Student: The target is a hydrogenase maturation protease from Chloroflexota, possibly just one domain of it: MVRMKILNISYREQLNQALTNHLANNSDLPRLAVIGIGNEFNGDDAAGVLAVRHLQRLLPFHSLLLLIEAGVAPENFTGQLRKFHPDWVWLLDAAEMGEKPGCVQLLDWQKSQGVSAITHGLPPTLFARFVMEEFGARIFLFGIQPELVEAYVEPTVCIQKAVSGLTESLSTWILDNYQKRI

The starting nanobody, numbered sequentially along its chain, is: QVQLQESGGGLVQAGGSLRLSCAASGNISDIIVMGWYRQAPGKERELVASIVARFPPRYADSVKGRFTISRDNAKNTVYLQMNSLKPEDTAVYYCAAGTEESKGLSGKHEEDYAYWGQGTQVTVSS

In silico complex, binder last:
């Protein structure tokens, strides 16, 4: 193959497109739930949990935002989701994507190919499918490529930097779009 | 393929209890959702209770607090514990199972379940 015609737009561009589409059909911003998944005691499998924890410190309260540090059992938080009635759910999770460590992508989770759950719990794609069907929410699965997943090790410096970059990007996006309301 | 066999039905007086069992065999590693449905004579089949993967169970409003669905993964069996039975609970009870190939995974709809047992009669006398 000499040339690939594949345009991978950044996750920020994908979020902007999704927001434009949402507002074309709705008068209000989407009710956004952000869920961090992973085992914080298994090295880089902590990535999703750390990311939500960082967002909790970076973001002020907003009635349209729900941040959930779900750990290894996101299925236990469906009661909170039902009460919140999300339009959008962001899932943050370490994922084997065949990329360089620290790479972050929005995954095409409905096709399920190329997404590998690192934890031994409920696969993120199954959780996403359930939440979409149960609540009618649009699901954004952010995969964070790990460097090392191993019991009782700290997250790698590579992943800590990736989490910081991701959460700065996402918190800025949220503040830019949600702070202007009110 | 998945095969489901219900047991534990029978005749019981109002206020009594029964425990239904549903044993699964075949390609059971593919099962993600299990549920109990019931159908009274002349009525449509209705969801009683379901378990989807590791999500908390779902119950019909008419049975909440009286019925409990549970799963024993070692025996590949799902149970329905039915307490404080009423004549209105009289029906044929069906076990159902769904896999990733099912149209949905919420456990709310009949199309979520690809496999069905033959049913077991529960009769509650007044």
């Amino acid at each position: 193959m000499v040339r690939m015609k594949i345009l991978n737009i950044s996750y920020r561009e994908q979020l902007n497109q999704a927001l434009t589409n949402h507002l074309a059909n709705n008068s209000d911003l989407p009710r956004l739930a952000v869920i961090g998944i992973g085992n914080e005691f298994n090295g880089d499998d902590a990535a999703g949990v750390l990311a939500v924890r960082h967002l909790q410190r970076l973001l002020p309260f907003h009635s349209l935002l729900l941040l959930i540090e779900a750990g290894v059992a996101p299925e236990n938080f469906t009661g909170q989701l039902r009460k919140f009635h999300p339009d959008w759910v962001w899932l943050l999770d370490a994922a084997e994507m065949g990329e360089k460590p620290g790479c972050v992508q929005l995954l095409d989770w409905q096709k399920s190919q190329g997404v590998s759950a690192i934890t031994h719990g409920l696969p993120p794609t199954l959780f996403a499918r359930f939440v979409m069907e149960e609540f009618g929410a649009r699901i954004f699965l952010f995969g964070i490529q790990p460097e090392l997943v191993e019991a009782y090790v700290e997250p790698t410096v590579c992943i800590q930097k990736a989490v910081s970059g991701l959460t700065e990007s996402l918190s800025t996006w949220i503040l830019d779009n949600y702070q202007k309301r009110i | 393929q998945v095969q489901l066999q219900e047991s534990g039905g029978g005749l019981v007086q109002a206020g009594g209890s029964l425990r239904l069992s549903c044993a699964a065999s075949g390609n059971i590693s593919d099962i993600i959702v299990m549920g109990w449905y019931r159908q009274a004579p002349g009525k449509e089949r209705e969801l009683v209770a379901s378990i989807v993967a590791r999500f908390p169970p779902r119950y019909a409003d008419s049975v909440k607090g009286r019925f409990t669905i549970s799963r024993d993964n070692a025996k590949n069996t799902v149970y329905l514990q039915m307490n404080s039975l009423k004549p209105e609970d009289t029906a044929v009870y069906y076990c159902a199972a769904g896999t990733e190939e099912s149209k949905g995974l919420s456990g709310k709809h009949e199309e979520d379940y690809a496999y069905w047992g033959q049913g077991t009669q529960v009769t509650v006398s007044s």

Tutor: All structures and binding effects here are computed estimates that experiments would have to confirm.

Student: Would glycine in place of the binder's Phe55, in CDR2, help or hurt the interaction with the target?

Tutor: It is predicted to hurt. Glycine removes an aromatic side chain, but neither design has a reliable pose, so contacts cannot explain the loss. The starting design remains the reference, our best so far.

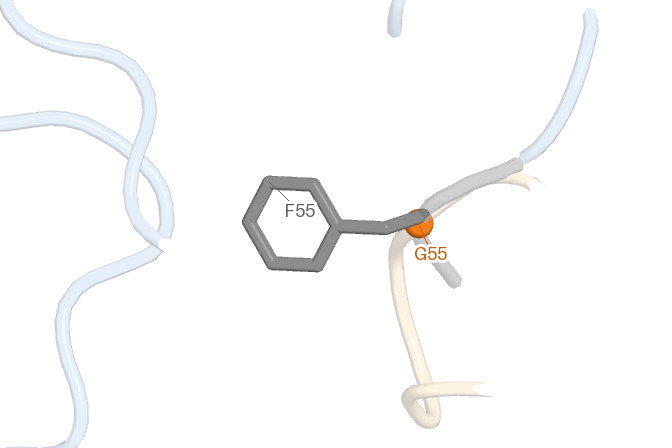
Glycine in place of Phe55, with the old binder laid onto the new pose and no target residue near enough to draw; close-ups show old side chains in gray, new ones in orange and target residues in blue. Here and below, any dashes link polar atoms that lie close in one sampled model; the text counts only contacts that most of the models share.

Student: Tell me what histidine in place of Arg54, in CDR2, together with aspartate in place of Leu105, in CDR3, does to affinity.

Tutor: The pair lowers predicted affinity. It gives up a positive charge and turns a hydrophobic side chain acidic. The pose is still uncertain, and neither edit can be singled out.

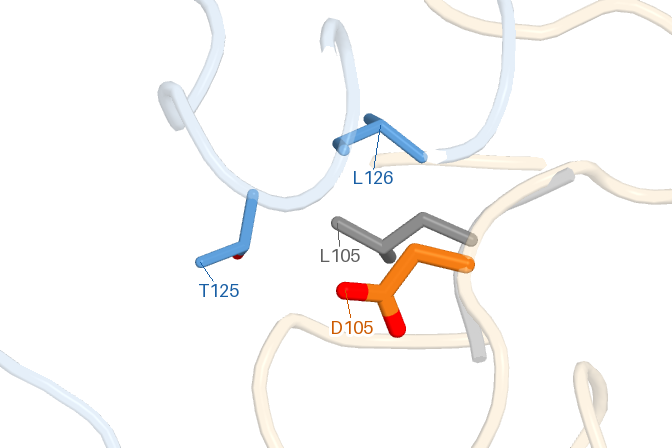
Aspartate in place of Leu105 near target Thr125 and Leu126, with the old binder laid onto the new pose.

Student: Does a variant with leucine in place of Phe55 gain or lose affinity against the reference?

Tutor: It loses predicted affinity. There are again no dependable contacts to compare, but leucine is also hydrophobic, so the aromatic ring itself may matter.

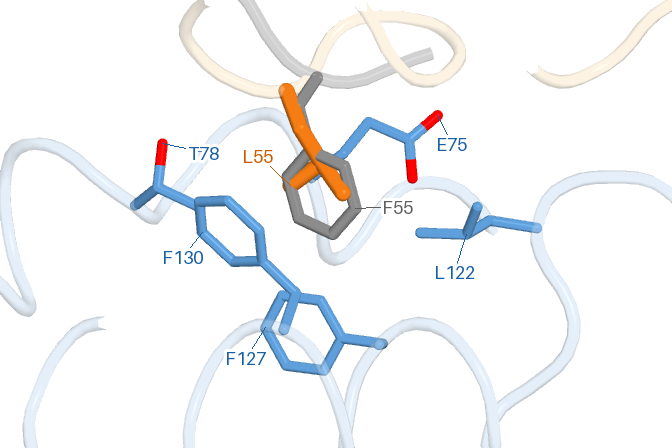
Leucine in place of Phe55, with target Glu75, Thr78, Leu122, Phe127 and Phe130.

Student: Would isoleucine in place of Leu105 help or hurt?

Tutor: It helps greatly in the predictions, and this design becomes the reference. A well-defined pose appears, with Ile105 resting against the target's helical residues Leu126, Arg129 and Phe130 and its backbone hydrogen-bonding to target Glu133. Isoleucine is the same size as leucine but branches nearer the backbone, which may suit this surface or steady the loop.

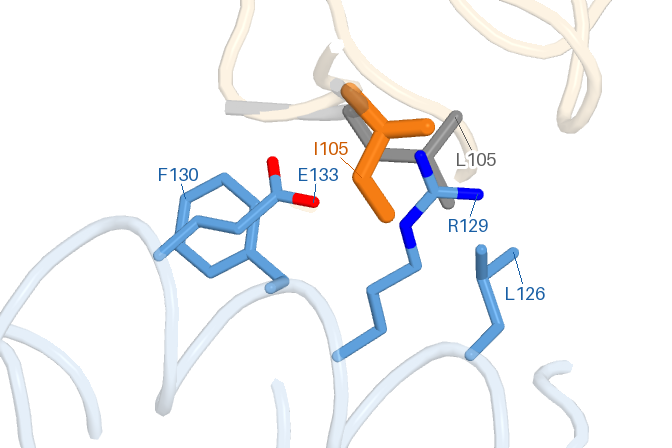
Isoleucine in place of Leu105, with target Leu126, Arg129, Phe130 and Glu133.

Student: What does alanine in place of Val52, in CDR2, do to affinity?

Tutor: It lowers predicted affinity sharply. Val52 lies against target Phe130, and with alanine the pose becomes uncertain. A single methyl group is probably too short to cover that ring.

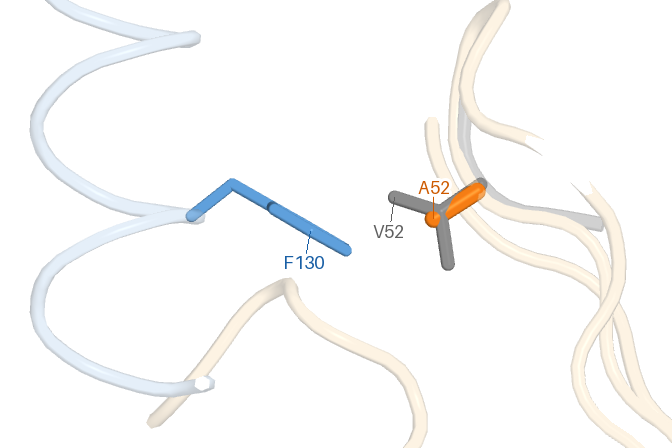
Alanine in place of Val52, with target Phe130.

Student: Explain whether asparagine in place of Asp30, in CDR1, gains or loses affinity.

Tutor: Neither; predicted affinity is about the same, and the reference stands. Neither residue makes a lasting contact with the target, which may be why removing the charge matters so little.

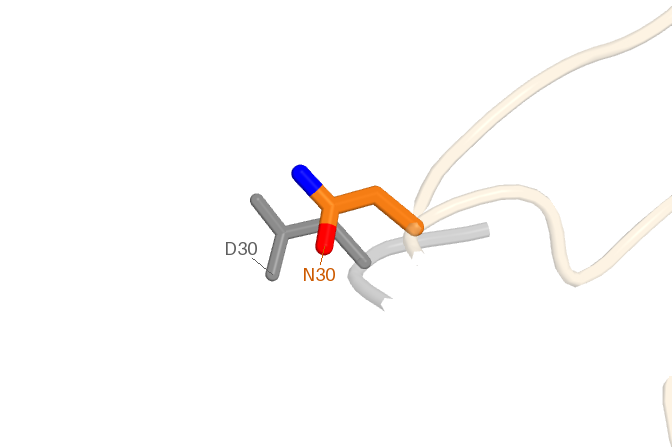
Asparagine in place of Asp30, with no target residue near enough to draw.

Student: Would valine in place of Ile32, also in CDR1, help or hurt?

Tutor: Neither, really, by prediction, so the edit is not kept. Both side chains only graze target Leu126, and the carbon removed seems to contribute little.

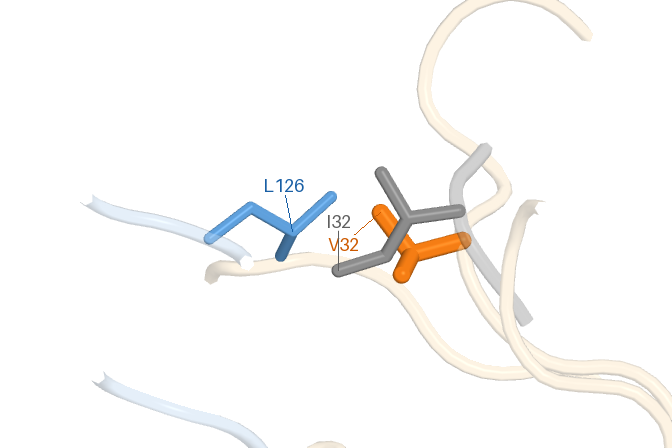
Valine in place of Ile32, with target Leu126.

Student: Tell me what aspartate in place of Val52 does to affinity.

Tutor: Predicted affinity falls steeply, and no clear pose remains. Aspartate is close to valine in size, but burying a charge against target Phe130 would cost it its surrounding water. Taken with alanine, this suggests the position needs both bulk and a nonpolar surface.

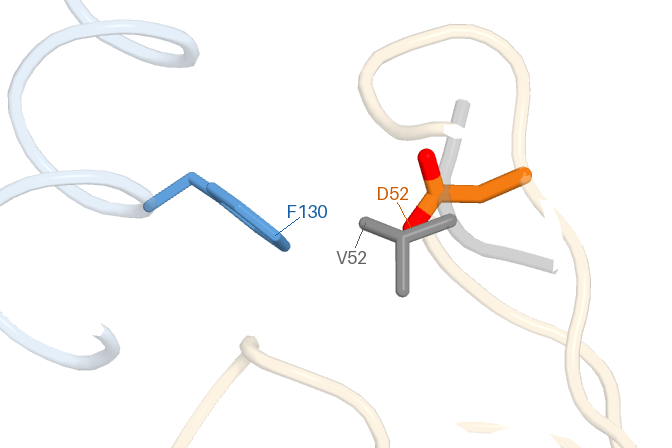
Aspartate in place of Val52 beside target Phe130, with the variant laid onto the earlier design's pose.

Student: With leucine in place of Ser102 and proline in place of Ile105, both in CDR3, does the binder gain or lose affinity?

Tutor: It loses a great deal of predicted affinity, and the pose turns uncertain. In the reference, the backbone of Ser102 hydrogen-bonds to target Arg129, while Ile105 supplies its packing and its backbone bond to target Glu133. Proline restricts the backbone and has no amide hydrogen to donate, while leucine adds bulk. Either could disturb the loop.

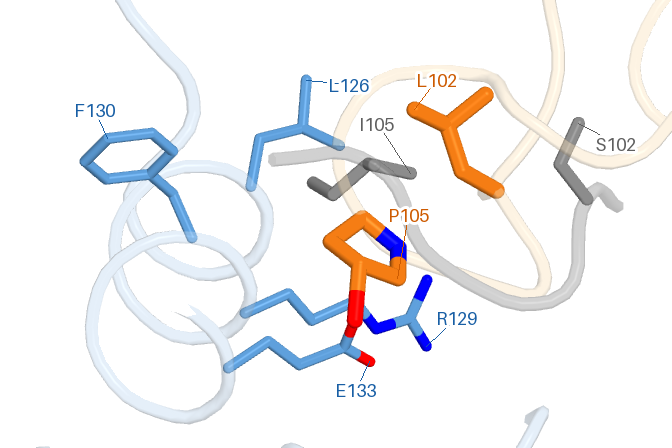
Proline in place of Ile105 and leucine in place of Ser102, with target Leu126, Arg129, Phe130 and Glu133.

Student: Would leucine in place of Pro56, in CDR2, help or hurt?

Tutor: It is predicted to hurt badly, leaving no trustworthy pose. Pro56 only brushes target Glu75 and Thr78, so its contacts hardly explain this. Its rigid ring may hold CDR2 in shape.

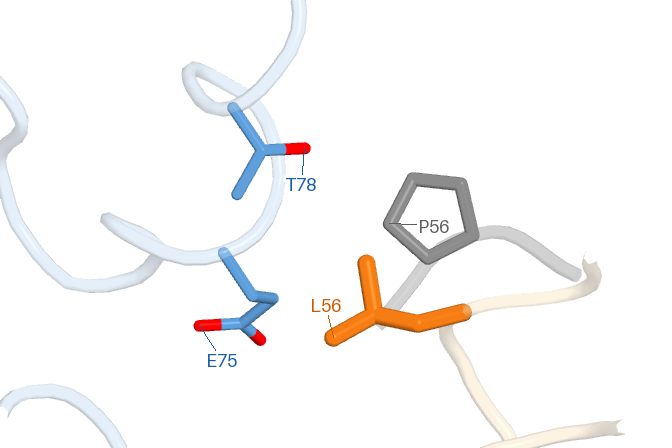
Leucine in place of Pro56 near target Glu75 and Thr78, with the variant laid onto the earlier design's pose.

Student: What happens to affinity with asparagine in place of both Asp30 and, in CDR3, Ser106?

Tutor: Predicted affinity rises, and both edits enter the reference. Asn106 keeps serine's backbone hydrogen bond to target Glu133, and adds packing against target Phe130 and a hydrogen bond to target Glu134. Elsewhere, binder Lys108 loses its salt bridge to Glu134, while binder Arg58 no longer sits near the like charge of target Arg82. Asn30 still makes no stable contact and changed little by itself, so Asn106 is the likelier cause, though it is not tested alone.

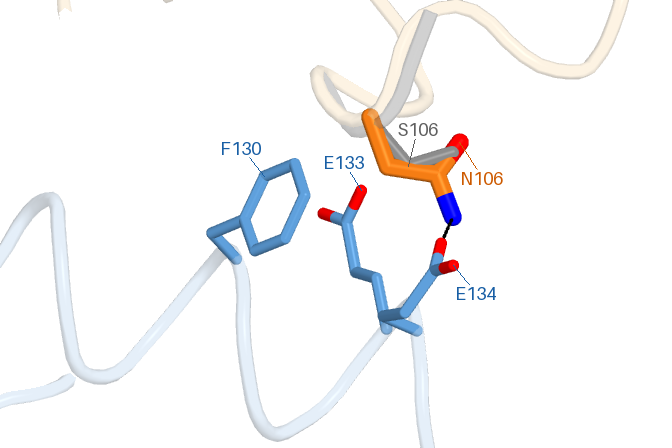
Asparagine in place of Ser106, with target Phe130, Glu133 and Glu134.

Student: Explain whether phenylalanine in place of Ile105 gains or loses affinity.

Tutor: It loses heavily in predicted affinity. Ile105 now lies against target Arg129 and Phe130. Phenylalanine keeps the Arg129 contact and the backbone bond to target Glu133, but trades Phe130 for target Leu126. As leucine also fares poorly here, shape seems to count for more than being hydrophobic.

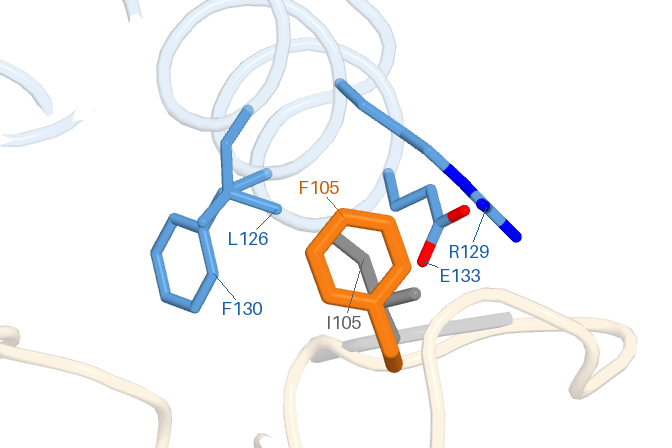
Phenylalanine in place of Ile105, with target Leu126, Arg129, Phe130 and Glu133.

Student: Would methionine in place of Phe55 help or hurt?

Tutor: The prediction is that it hurts a lot. Phe55 nestles among target Glu75, Thr78, Leu122, Phe127 and Phe130. Methionine reaches all of these except Thr78, a modest change for so large a loss. A flat, rigid ring probably fills this partly aromatic site better than a flexible chain, which also fits the glycine and leucine rounds.

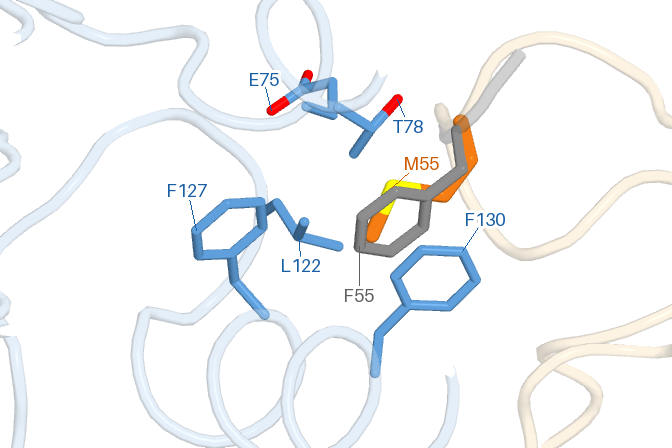
Methionine in place of Phe55, with target Glu75, Thr78, Leu122, Phe127 and Phe130.

Student: Tell me what threonine in place of Asn106 does to affinity.

Tutor: It raises predicted affinity, giving a new reference. Threonine gives up asparagine's hydrogen bonds to target Glu133 and Glu134, and instead fits against both residues as well as target Phe130. Binder Lys108 regains its salt bridge to Glu134, though binder Arg58 is back near target Arg82. The closer fit and restored bridge may outweigh the lost bonds and that repulsion.

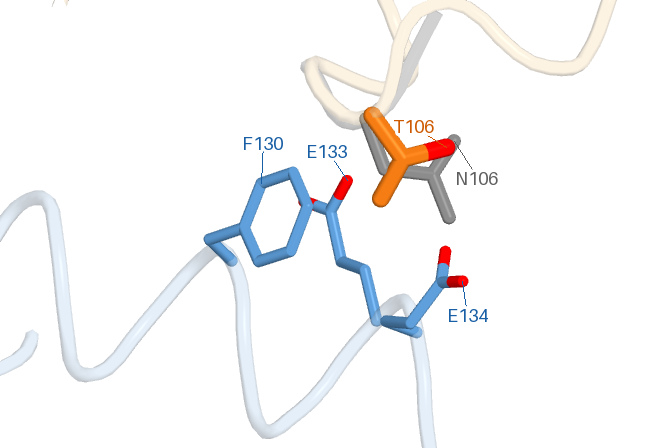
Threonine in place of Asn106, with target Phe130, Glu133 and Glu134.

Student: Does the binder gain or lose affinity with serine in place of Arg58, in CDR2, and methionine in place of Glu100, in CDR3?

Tutor: It loses predicted affinity. Ser58 makes no persistent contact, which removes the repulsion from target Arg82 but also a salt bridge to target Glu134. Met100 keeps the backbone hydrogen bond to target Arg129 and adds contact with target Leu126. The missing bridge could account for the loss, but the two edits cannot be separated.

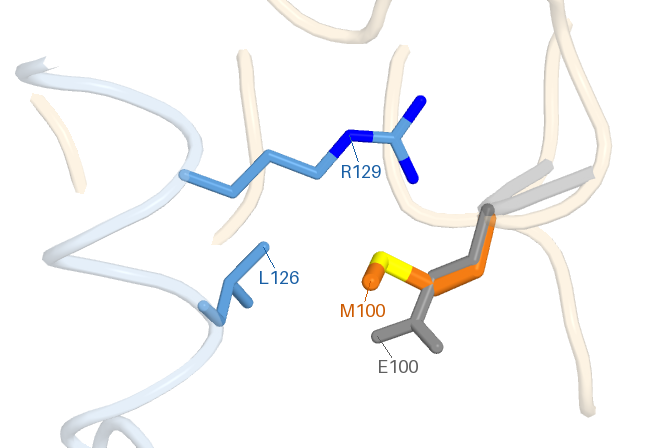
Methionine in place of Glu100, with target Leu126 and Arg129.

Student: Would serine in place of Ile105 help or hurt?

Tutor: It hurts severely in the predictions, and the pose is no longer defined. Small, polar serine is unlikely to replace isoleucine's packing on target Arg129 and Phe130, which may be what positions the backbone to bond with target Glu133.

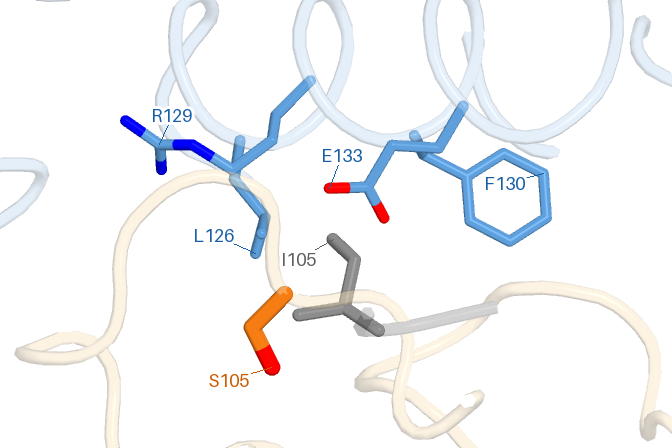
Serine in place of Ile105, with target Leu126, Arg129, Phe130 and Glu133.

Student: What do serine in place of Pro56 and isoleucine in place of Arg58 do to affinity?

Tutor: They lower predicted affinity greatly, and the pose becomes unreliable. Serine may loosen the loop where proline skims target Glu75 and Thr78, and isoleucine cannot form arginine's salt bridge to target Glu134. Both ideas fit earlier rounds, but neither edit is isolated here.

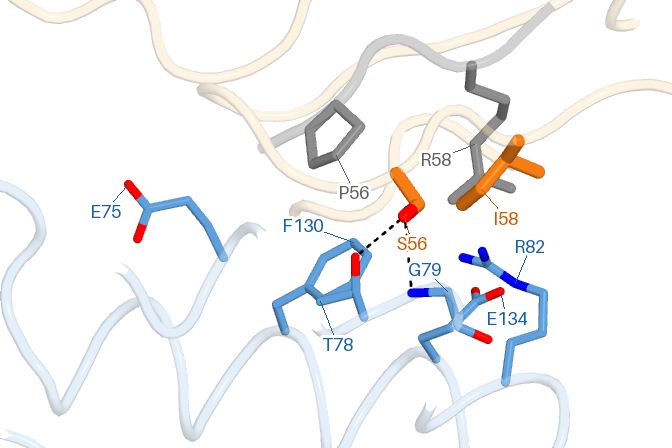
Serine in place of Pro56 and isoleucine in place of Arg58, with target Glu75, Thr78, Arg82, Phe130 and Glu134.

Student: Which design is best overall?

Tutor: The one carrying Asn30, Ile105 and Thr106. It has a confidently modelled interface and is predicted to bind far better than the starting design.

Its sequence is: QVQLQESGGGLVQAGGSLRLSCAASGNISNIIVMGWYRQAPGKERELVASIVARFPPRYADSVKGRFTISRDNAKNTVYLQMNSLKPEDTAVYYCAAGTEESKGITGKHEEDYAYWGQGTQVTVSS

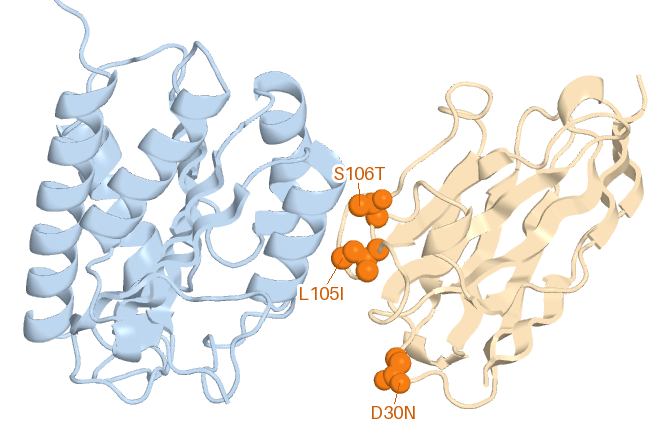
The whole final complex, with the target in pale blue, the binder in pale orange and side chains that differ from the start as orange spheres.

Student: What does this target want from a binder?

Tutor: The predictions favor closely fitted packing around target Phe130, from both CDR2 and CDR3. On the binder, that means nonpolar valine at 52, an aromatic ring at 55, branched isoleucine at 105 and compact threonine at 106. Proline at 56 is favored too, perhaps for loop shape.

Polar contacts surround that core. Binder Arg54 forms a salt bridge with target Glu75, and binder Arg58 and Lys108 with target Glu134, although none of these is tested alone. The CDR3 backbone hydrogen-bonds to target Arg129 from positions 100 and 102, and to target Glu133 from 105. The conservative CDR1 edits at 30 and 32 matter little by themselves.

The predictions argue against shrinking or charging position 52, removing the ring at 55 or replacing the proline at 56. They also discourage treating hydrophobic residues as interchangeable at 105, where leucine and phenylalanine both fall far short of isoleucine.